Redesigning a minibinder for a Faecalibacterium DUF551 protein

The target is a DUF551 domain-containing protein from Faecalibacterium.

Target sequence: MSEFIDREKAIANIKAAYCCGCENYNGVKCRACQIMDAMDVLEDEPAAVPDVQRWRKTAEEPPTEKDSAHGKVLVKYMDATFAQSATWDIVAGAPDTFPLWMPMPELPEEKRS

Starting binder, 76 residues: SRELMRYIKEKQEEYLGIMIRARNAGRFSEKVLNEAMRGLKAEALRNGFSEYEAREVTGSVAIYVLENLLKYAKSQ

Folding the sequences together gives this model.
């Protein structure tokens, strides 16, 4: 399972750990600094959406049985205000009725302790 | 609500019957179903259901009809 972080918070934490009190810090941008270069890489990283939480256009990317949980996928009925579940093969056959779908999200684990 | 759930159940069976007959006549399609659901939404609004409730009615009926049409096609 992939975890997600807040990019802006991560950058702020890096600055607090490495740039606060740094003798070479010039207040804006340290061109010969590997920490500053690493933060630029983070700033340039495109935002990610986990594949299992990405809504897909049924007409372009119809569901298959492998995308389903026990035959079901999560769907957006064309006029819906909330998500519903439906059998993957009716969704694949009705892209105008169900313009968007996604795999069923993983349920969180129950605590055993 | 109980009233909404009863309405949905009644419309699920009503429209399944309609769409089975349309399929047997060679007239079923996604377009036909979606046109019928627009009419059902209007009916639900006239019967005093909210916009949110009417959308739930049509989605629940469309899913039910399609899933049961698939079952009936496989049994023939």
């Amino acid at each position: 399972m992939s975890e997600f972080i807040d990019r802006e918070k991560a950058i702020a934490n890096i600055k607090a750990a490495y740039c606060c009190g740094c003798e070479n810090y010039n207040g804006v941008k340290c061109r010969a600094c590997q920490i500053m270069d690493a933060m630029d890489v983070l700033e340039d990283e495109p935002a990610a959406v986990p594949d299992v939480q990405r809504w897909r256009k049924t007409a372009e990317e119809p569901p298959t049985e492998k995308d389903s949980a026990h035959g079901k996928v999560l769907v957006k009925y064309m006029d819906a205000t909330f998500a519903q579940s439906a059998t993957w093969d009716i969704v694949a056959g009705a892209p105008d009725t169900f313009p968007l779908w996604m795999p069923m999200p993983e349920l969180p684990e129950e605590k055993r302790s | 609500s109980r009233e909404l759930m009863r309405y949905i159940k009644e419309k699920q069976e009503e429209y399944l019957g309609i769409m089975i007959r349309a399929r047997n006549a060679g007239r079923f399609s996604e377009k036909v179903l979606n046109e019928a659901m627009r009419g059902l939404k209007a009916e639900a609004l006239r019967n005093g259901f909210s916009e949110y409730e009417a959308r739930e009615v049509t989605g629940s009926v469309a899913i039910y009809v399609l899933e049961n049409l698939l079952k009936y096609a496989k049994s023939q």

Every structure and binding change here is a computer prediction, not a measurement.

Does E30S/T58Q make this a better binder? In the binder's second helix, Glu30 lies against the target's Ala94, Asp96 and Thr97, hydrogen bonding to the latter two. In its third helix, Thr58 touches the target's Tyr77. No, the prediction is a worse one, so the starting design remains the parent sequence. Gln58 still meets Tyr77, but Ser30 has no steady contact. Serine is probably too short to reach the loop, though either mutation could be responsible.

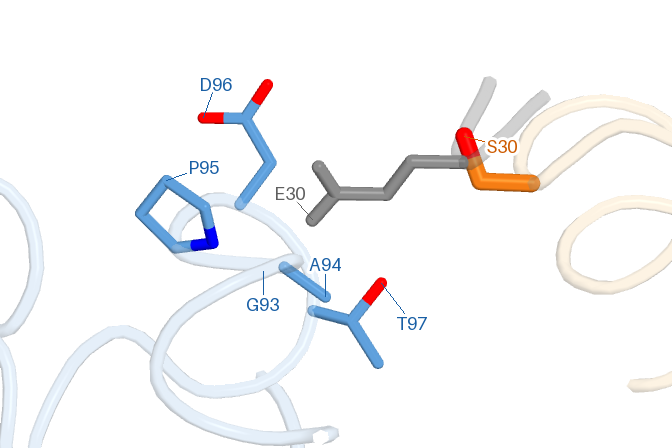
E30S beside target residues Ala94, Asp96 and Thr97, with the old side chain gray, the new one orange and the target's residues blue. The close-ups each come from a single predicted structure, whose polar contacts are dashed; the text follows the consensus of the predictions, so the two can differ.

Does T58N/E67S make the association less stable? Besides Thr58, this replaces the third helix's Glu67, which forms a salt bridge with the target's Lys72, hydrogen bonds to Thr87 and rests against Ile90. Yes, predicted stability falls sharply. No reliable bound arrangement emerges, so there are no new contacts to inspect. Losing the glutamate's charge and reach is one plausible cause.

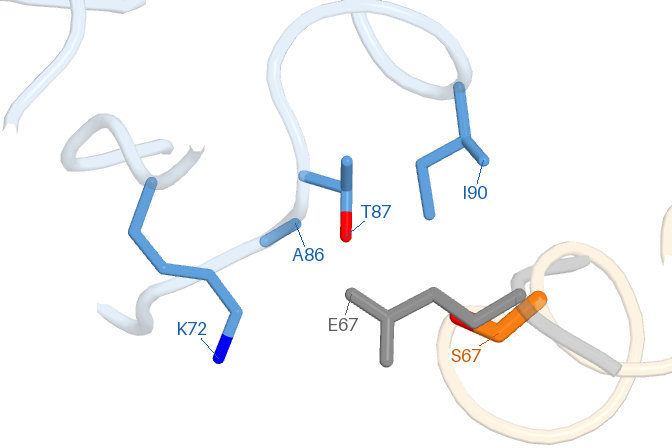
E67S with the target's Lys72, Thr87 and Ile90.

Does Y52F enhance binding? The binder's Tyr52, in the third helix, sits against the target's Phe82. No, predicted binding is essentially unaltered, and the parent keeps tyrosine. Phe52 makes the same contact, suggesting that the ring does the work and the hydroxyl adds little.

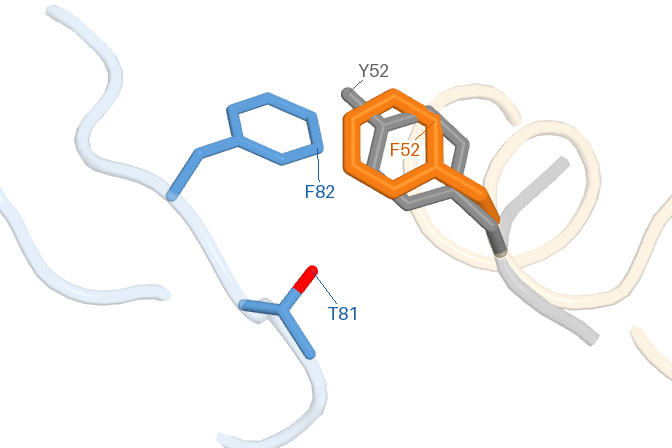
Y52F with the target's Thr81 and Phe82.

Would A62K/L70M disrupt binding? Both positions are on the binder's third helix, where Ala62 meets the target's Tyr77 and Leu70 meets its Ile90. Yes, binding is predicted to be badly disrupted, with no dependable placement of the binder. A long, charged lysine may not fit where a methyl group sat against a ring, but its effect cannot be separated from the methionine's.

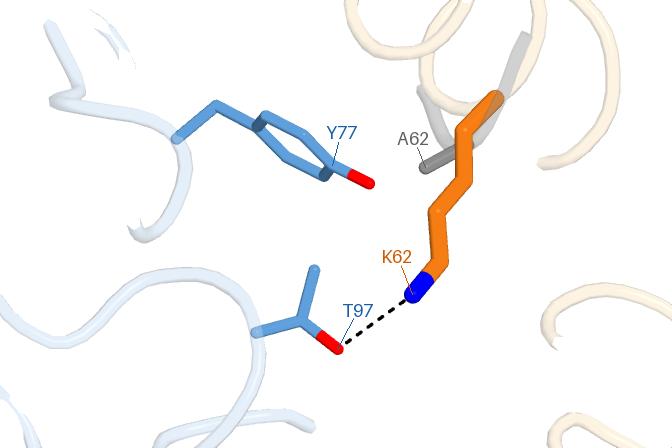
A62K with the target's Tyr77 and Thr97.

How would binding shift with L70I alone, changing the leucine that touches the target's Ile90? It is predicted to stay about the same, and the mutation is not kept. Ile70 contacts both Ile90 and the target's Asp89. One medium-sized hydrophobic side chain seems to serve as well as the other here.

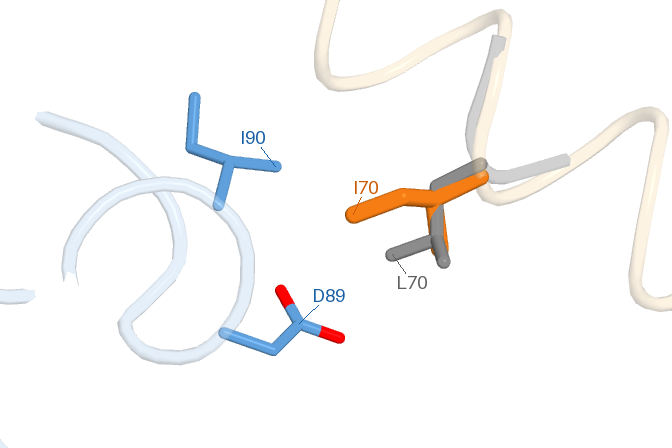
L70I with the target's Asp89 and Ile90.

Is the effect of R55Q on affinity enhancing, neutral or detrimental? Arg55, on the binder's third helix, forms a salt bridge with the target's Asp79 and touches Thr81. The predicted effect is enhancing, and R55Q enters the parent sequence. Gln55 gives up the salt bridge but lies against the target's Ala80 and Phe82 and hydrogen bonds to both the backbone and side chain of Thr81. A shorter, neutral amide apparently suits this loop better than a long, charged arm.

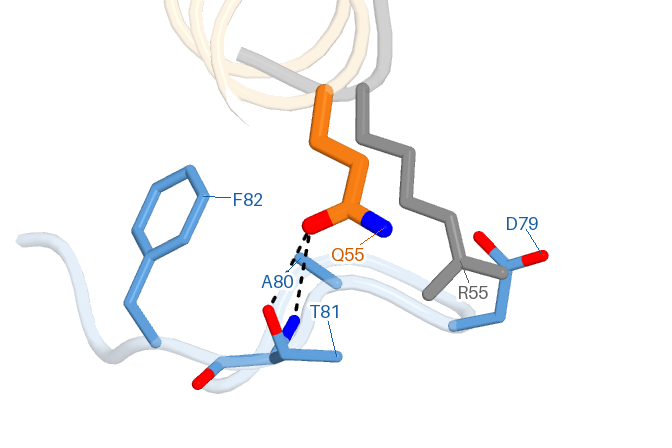
R55Q with the target loop from Asp79 to Phe82.

Does S60N improve the binder? Ser60, also on the third helix, only grazes the target's Gln84. Yes, the prediction is a better binder, and S60N is carried forward. Asn60 makes just as little contact with Gln84, so the contacts do not explain the gain.

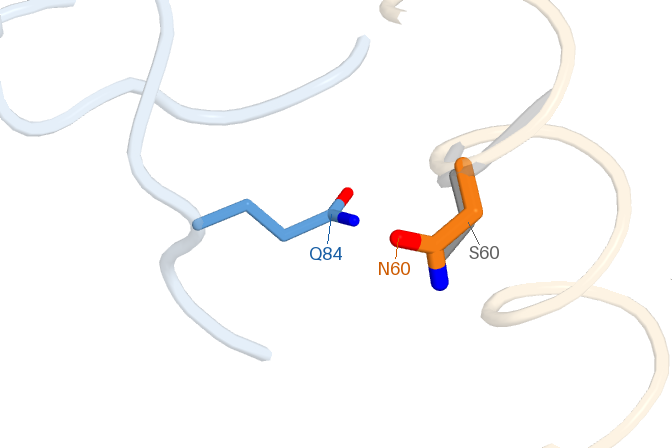
S60N with the target's Gln84.

Does N68R/L70F destabilize the complex? The binder's Asn68 has no consistent contact with the target, while Leu70 now touches the target's Asp89 and Ile90. Yes, the modelled association is less stable, and the parent stands. Arg68 finds no steady partner either, and Phe70 touches the same two residues as leucine. Nothing in these contacts accounts for the loss.

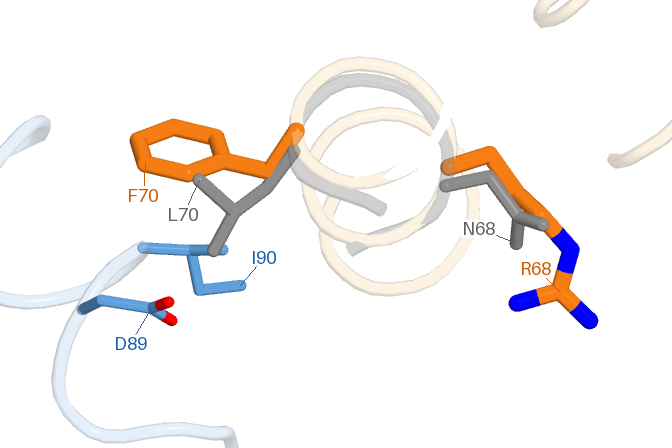
N68R/L70F with the target's Asp89 and Ile90.

Does the E67Q variant enhance binding? It changes only the binder glutamate that engages the target's Lys72, Thr87 and Ile90. No, it reduces predicted binding. Gln67 still touches Ile90, but the salt bridge and the hydrogen bonds to Thr87 are gone. Because glutamine is nearly the same size as glutamate, the negative charge is probably what matters.

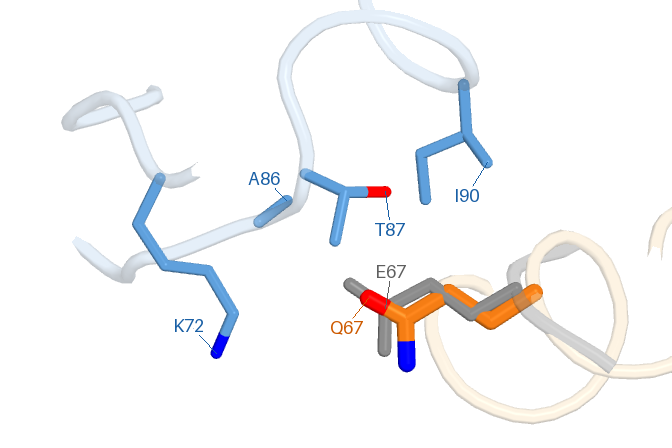
E67Q with the target's Lys72, Thr87 and Ile90.

Would L33F/L70F disrupt binding? Leu33, on the binder's second helix, has no lasting target contact, and Leu70 lies against the target's Asp89 and Ile90. No, predicted binding is enhanced, and both mutations join the parent. Phe33 just brushes the target's Thr97, while Phe70 has no steady contact. Elsewhere, the binder's Asn34 settles against Thr97 and its Glu56 against the target's Phe82, so a small repositioning may be involved. L70F has now appeared in both a worse and a better variant, leaving its own contribution unclear.

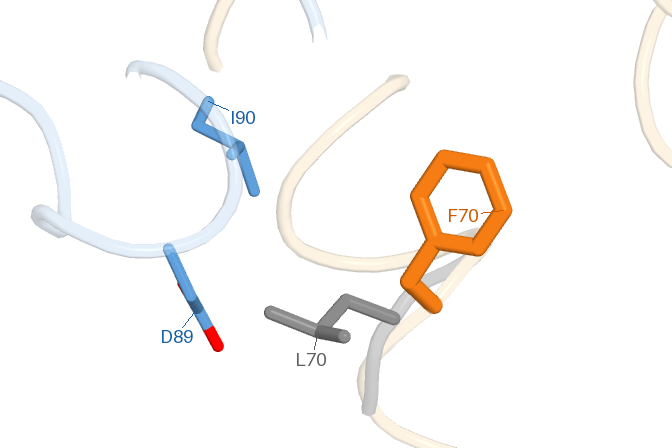
L70F with the target's Asp89 and Ile90.

How would binding shift if the binder took on Y52W/E67V? Tyr52 touches the target's Phe82, and Glu67 holds its Lys72 and Thr87. Binding is predicted to weaken greatly, and no trustworthy complex forms. Valine can supply neither the salt bridge nor the side-chain hydrogen bonds, which fits the E67Q result. The bulkier tryptophan may also contribute.

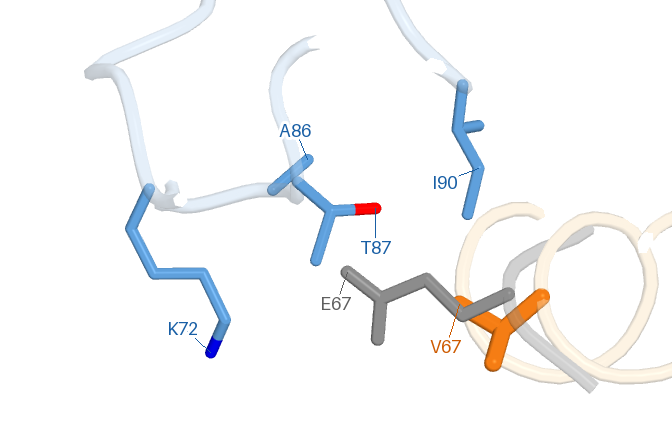
E67V with the target's Lys72, Thr87 and Ile90.

Is E30Q/K41E enhancing, neutral or detrimental? The binder's Glu30 hydrogen bonds to the target's Asp96 and Thr97, and Lys41, further along the second helix, lightly touches the target's Asp79 in this parent. The prediction is strongly detrimental. Gln30 keeps most of the glutamate's contacts but loses the bond to Thr97's backbone. Glu41 has no steady contact, and the binder's Arg38 pairs with Asp79. The lost bond and a new negative charge near Asp79 could both be costly.

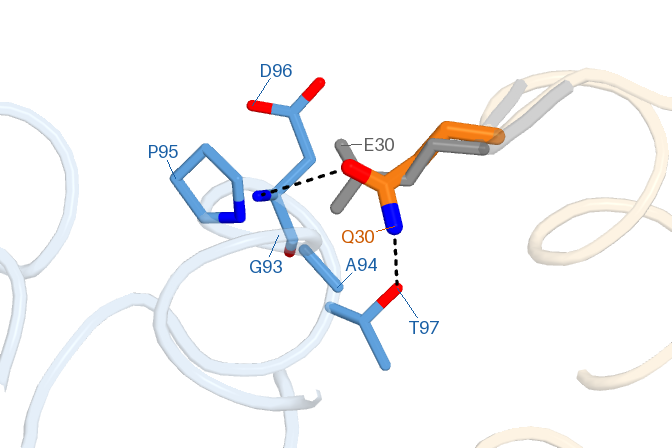
E30Q with the target's Ala94, Asp96 and Thr97.

Does R23F/G59S make a better binder? Arg23, in the binder's first helix, has no regular contact with the target, and Gly59, in the third, is only marginally in touch with the target's Tyr77 and Gln84. Yes, it is predicted to, and both mutations are carried forward. Ser59 rests against Tyr77 and hydrogen bonds to Gln84, and the binder's Asn60 now bonds to Gln84 too. Serine plausibly fills a gap left by glycine. Phe23 makes no steady contact, although an indirect contribution cannot be excluded.

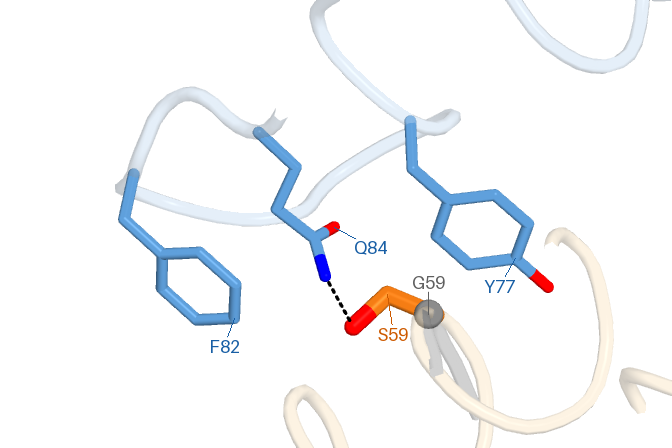
G59S with the target's Tyr77, Phe82 and Gln84.

Does I63E make the association less stable? Ile63, midway along the binder's third helix, nestles against the target's Gln84, Ala86 and Phe98. Yes, the computed association is far less stable. Glu63 gains a salt bridge to the target's Lys72 and hydrogen bonds to Thr87, but loses Gln84 and Phe98. The new polar bonds apparently cannot pay for putting a charge on a largely hydrophobic patch.

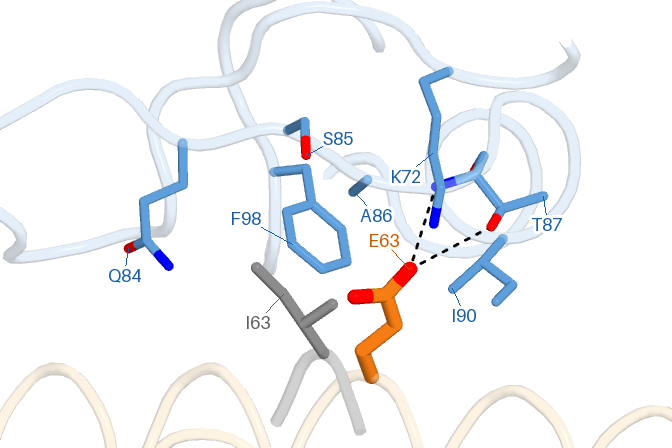
I63E with the target's Lys72, Gln84, Ala86, Thr87 and Phe98.

Does Y52F enhance binding in the current parent, where Tyr52 still touches the target's Phe82? No, predicted binding is again about the same, and tyrosine stays. Phe52 preserves the contact between the rings, so the hydroxyl still looks dispensable.

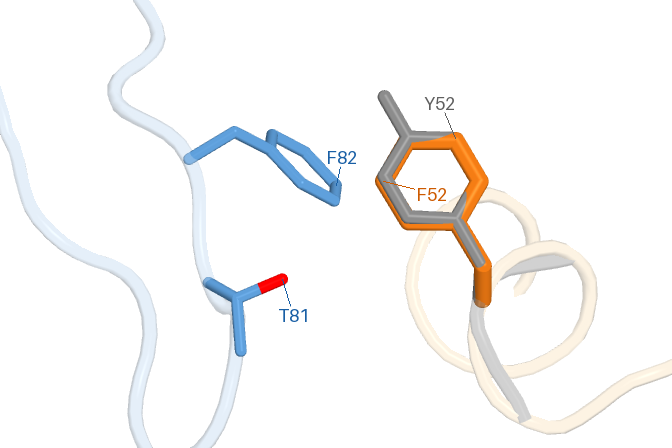
Y52F in the updated parent, with the target's Thr81 and Phe82.

Would I63S disrupt binding? It replaces the binder isoleucine lying on the target's Gln84, Ala86 and Phe98. Yes, the predicted disruption is severe. Ser63 hydrogen bonds to Gln84 but reaches neither Ala86 nor Phe98, and the binder's Asn60 loses its own bond to Gln84. Serine carries no charge, so losing the hydrophobic fit seems damaging in itself.

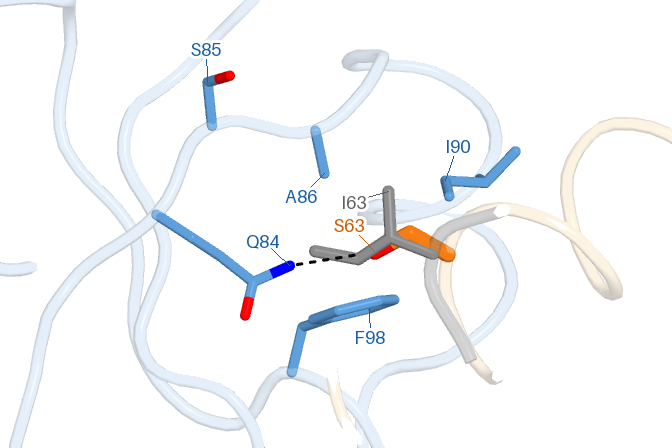
I63S with the target's Gln84, Ala86 and Phe98.

How would binding shift with T58L/I63S? The binder's Thr58 touches the target's Tyr77, and Ile63 covers its Gln84, Ala86 and Phe98. Binding is expected to weaken sharply, and the binder cannot be placed with confidence. I63S already causes a large loss alone, so all this shows about Leu58 is that it offers no rescue.

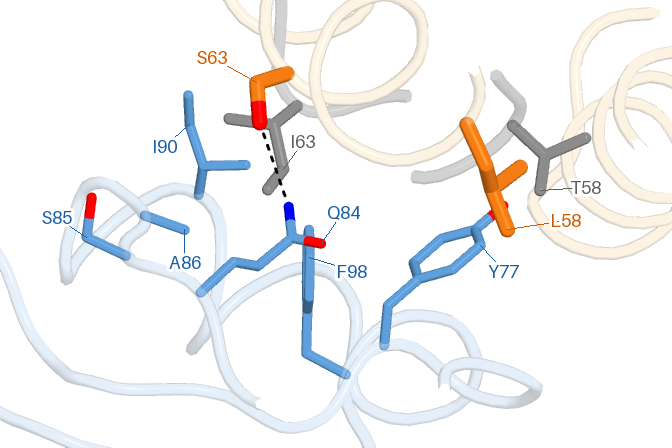
T58L/I63S with the target's Tyr77, Gln84, Ala86 and Phe98.

How should E30A/E67K be classed: enhancing, neutral or detrimental? These binder glutamates bond to the target's Asp96 and Thr97, and to its Lys72 and Thr87, respectively. The predicted effect is heavily detrimental. Ala30 merely touches Asp96, and Lys67 touches only Ile90. Both sets of polar bonds disappear, and a positive charge replaces Lys72's partner, probably adding repulsion.

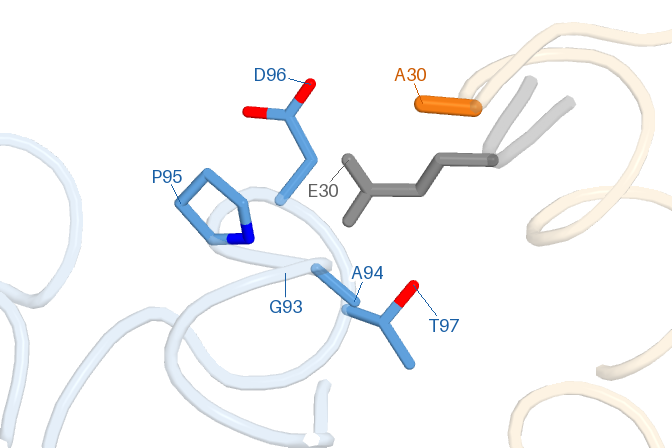
E30A with the target's Ala94, Asp96 and Thr97.

Does E30D/I63K make this a better binder? Glu30 bonds to the target's Asp96 and Thr97, while Ile63 sits on its Gln84, Ala86 and Phe98. No, the prediction is a far worse one. Asp30 retains most contacts but misses Thr97's backbone. Lys63 lies along the target's Ala86, Ile90 and Phe98 and hydrogen bonds to Gln84 and the Ser85 backbone. Another polar residue at position 63 is a likely culprit, though the shorter aspartate may share the blame.

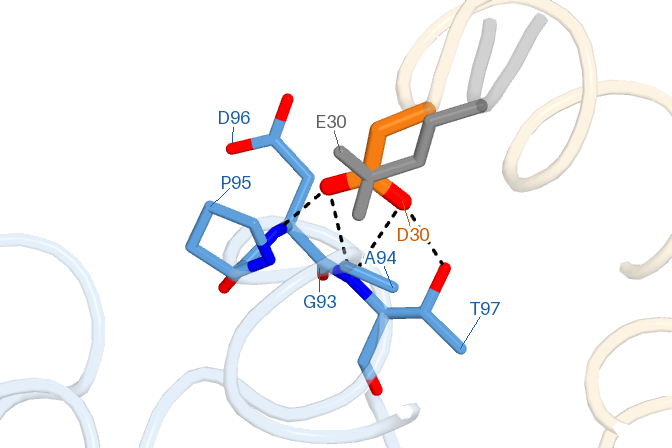
E30D with the target's Ala94, Asp96 and Thr97.

The best design carries R23F/L33F/R55Q/G59S/S60N/L70F. It is predicted to bind far better than the starting design, with a confidently modelled interface.

Final binder: SRELMRYIKEKQEEYLGIMIRAFNAGRFSEKVFNEAMRGLKAEALRNGFSEYEAQEVTSNVAIYVLENLFKYAKSQ

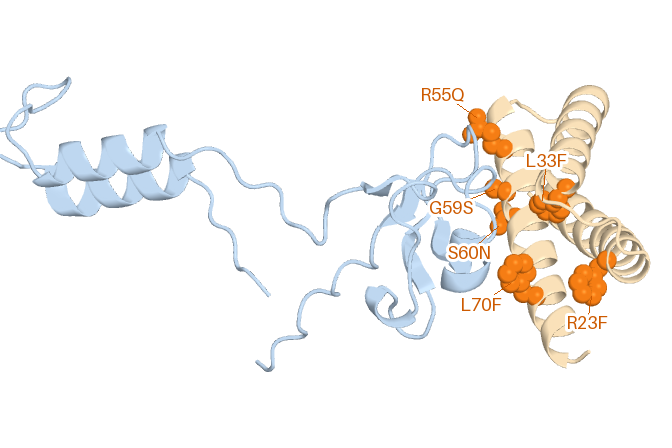
The final complex, with the target pale blue, the binder pale orange and the side chains that differ from the start as orange spheres.

The predictions favor a binder whose third helix carries most of the interface. Position 63 wants a hydrophobic side chain against the target's Ala86 and Phe98, with the binder's Leu66 alongside on Ile90 and Phe98. Isoleucine beats every polar replacement tried, even those that add hydrogen bonds. Position 67 wants glutamate for the target's Lys72 and Thr87, since even glutamine falls short.

Around the target's Tyr77 to Gln84, the favored design uses neutral polar side chains: glutamine at binder position 55 for Thr81, and serine at 59 and asparagine at 60 for Gln84. Either tyrosine or phenylalanine at 52 suits the target's Phe82. Position 70 looks more forgiving, and its phenylalanine ends up against the target's Asp89 and Ile90, with the binder's Lys74 pairing with Asp89. The phenylalanines at 23, 33 and 70 all arrived in double mutants, so their individual value is unknown.

It also looks safest to keep the binder's Glu30 on the target's Asp96–Thr97 loop, despite the like charge nearby, along with Lys41 opposite Asp79, and Thr58 and Ala62 against Tyr77. Every variant changing them fares worse, though none changes one alone. Above all, the predictions argue against making position 63 polar or taking the negative charge from position 67.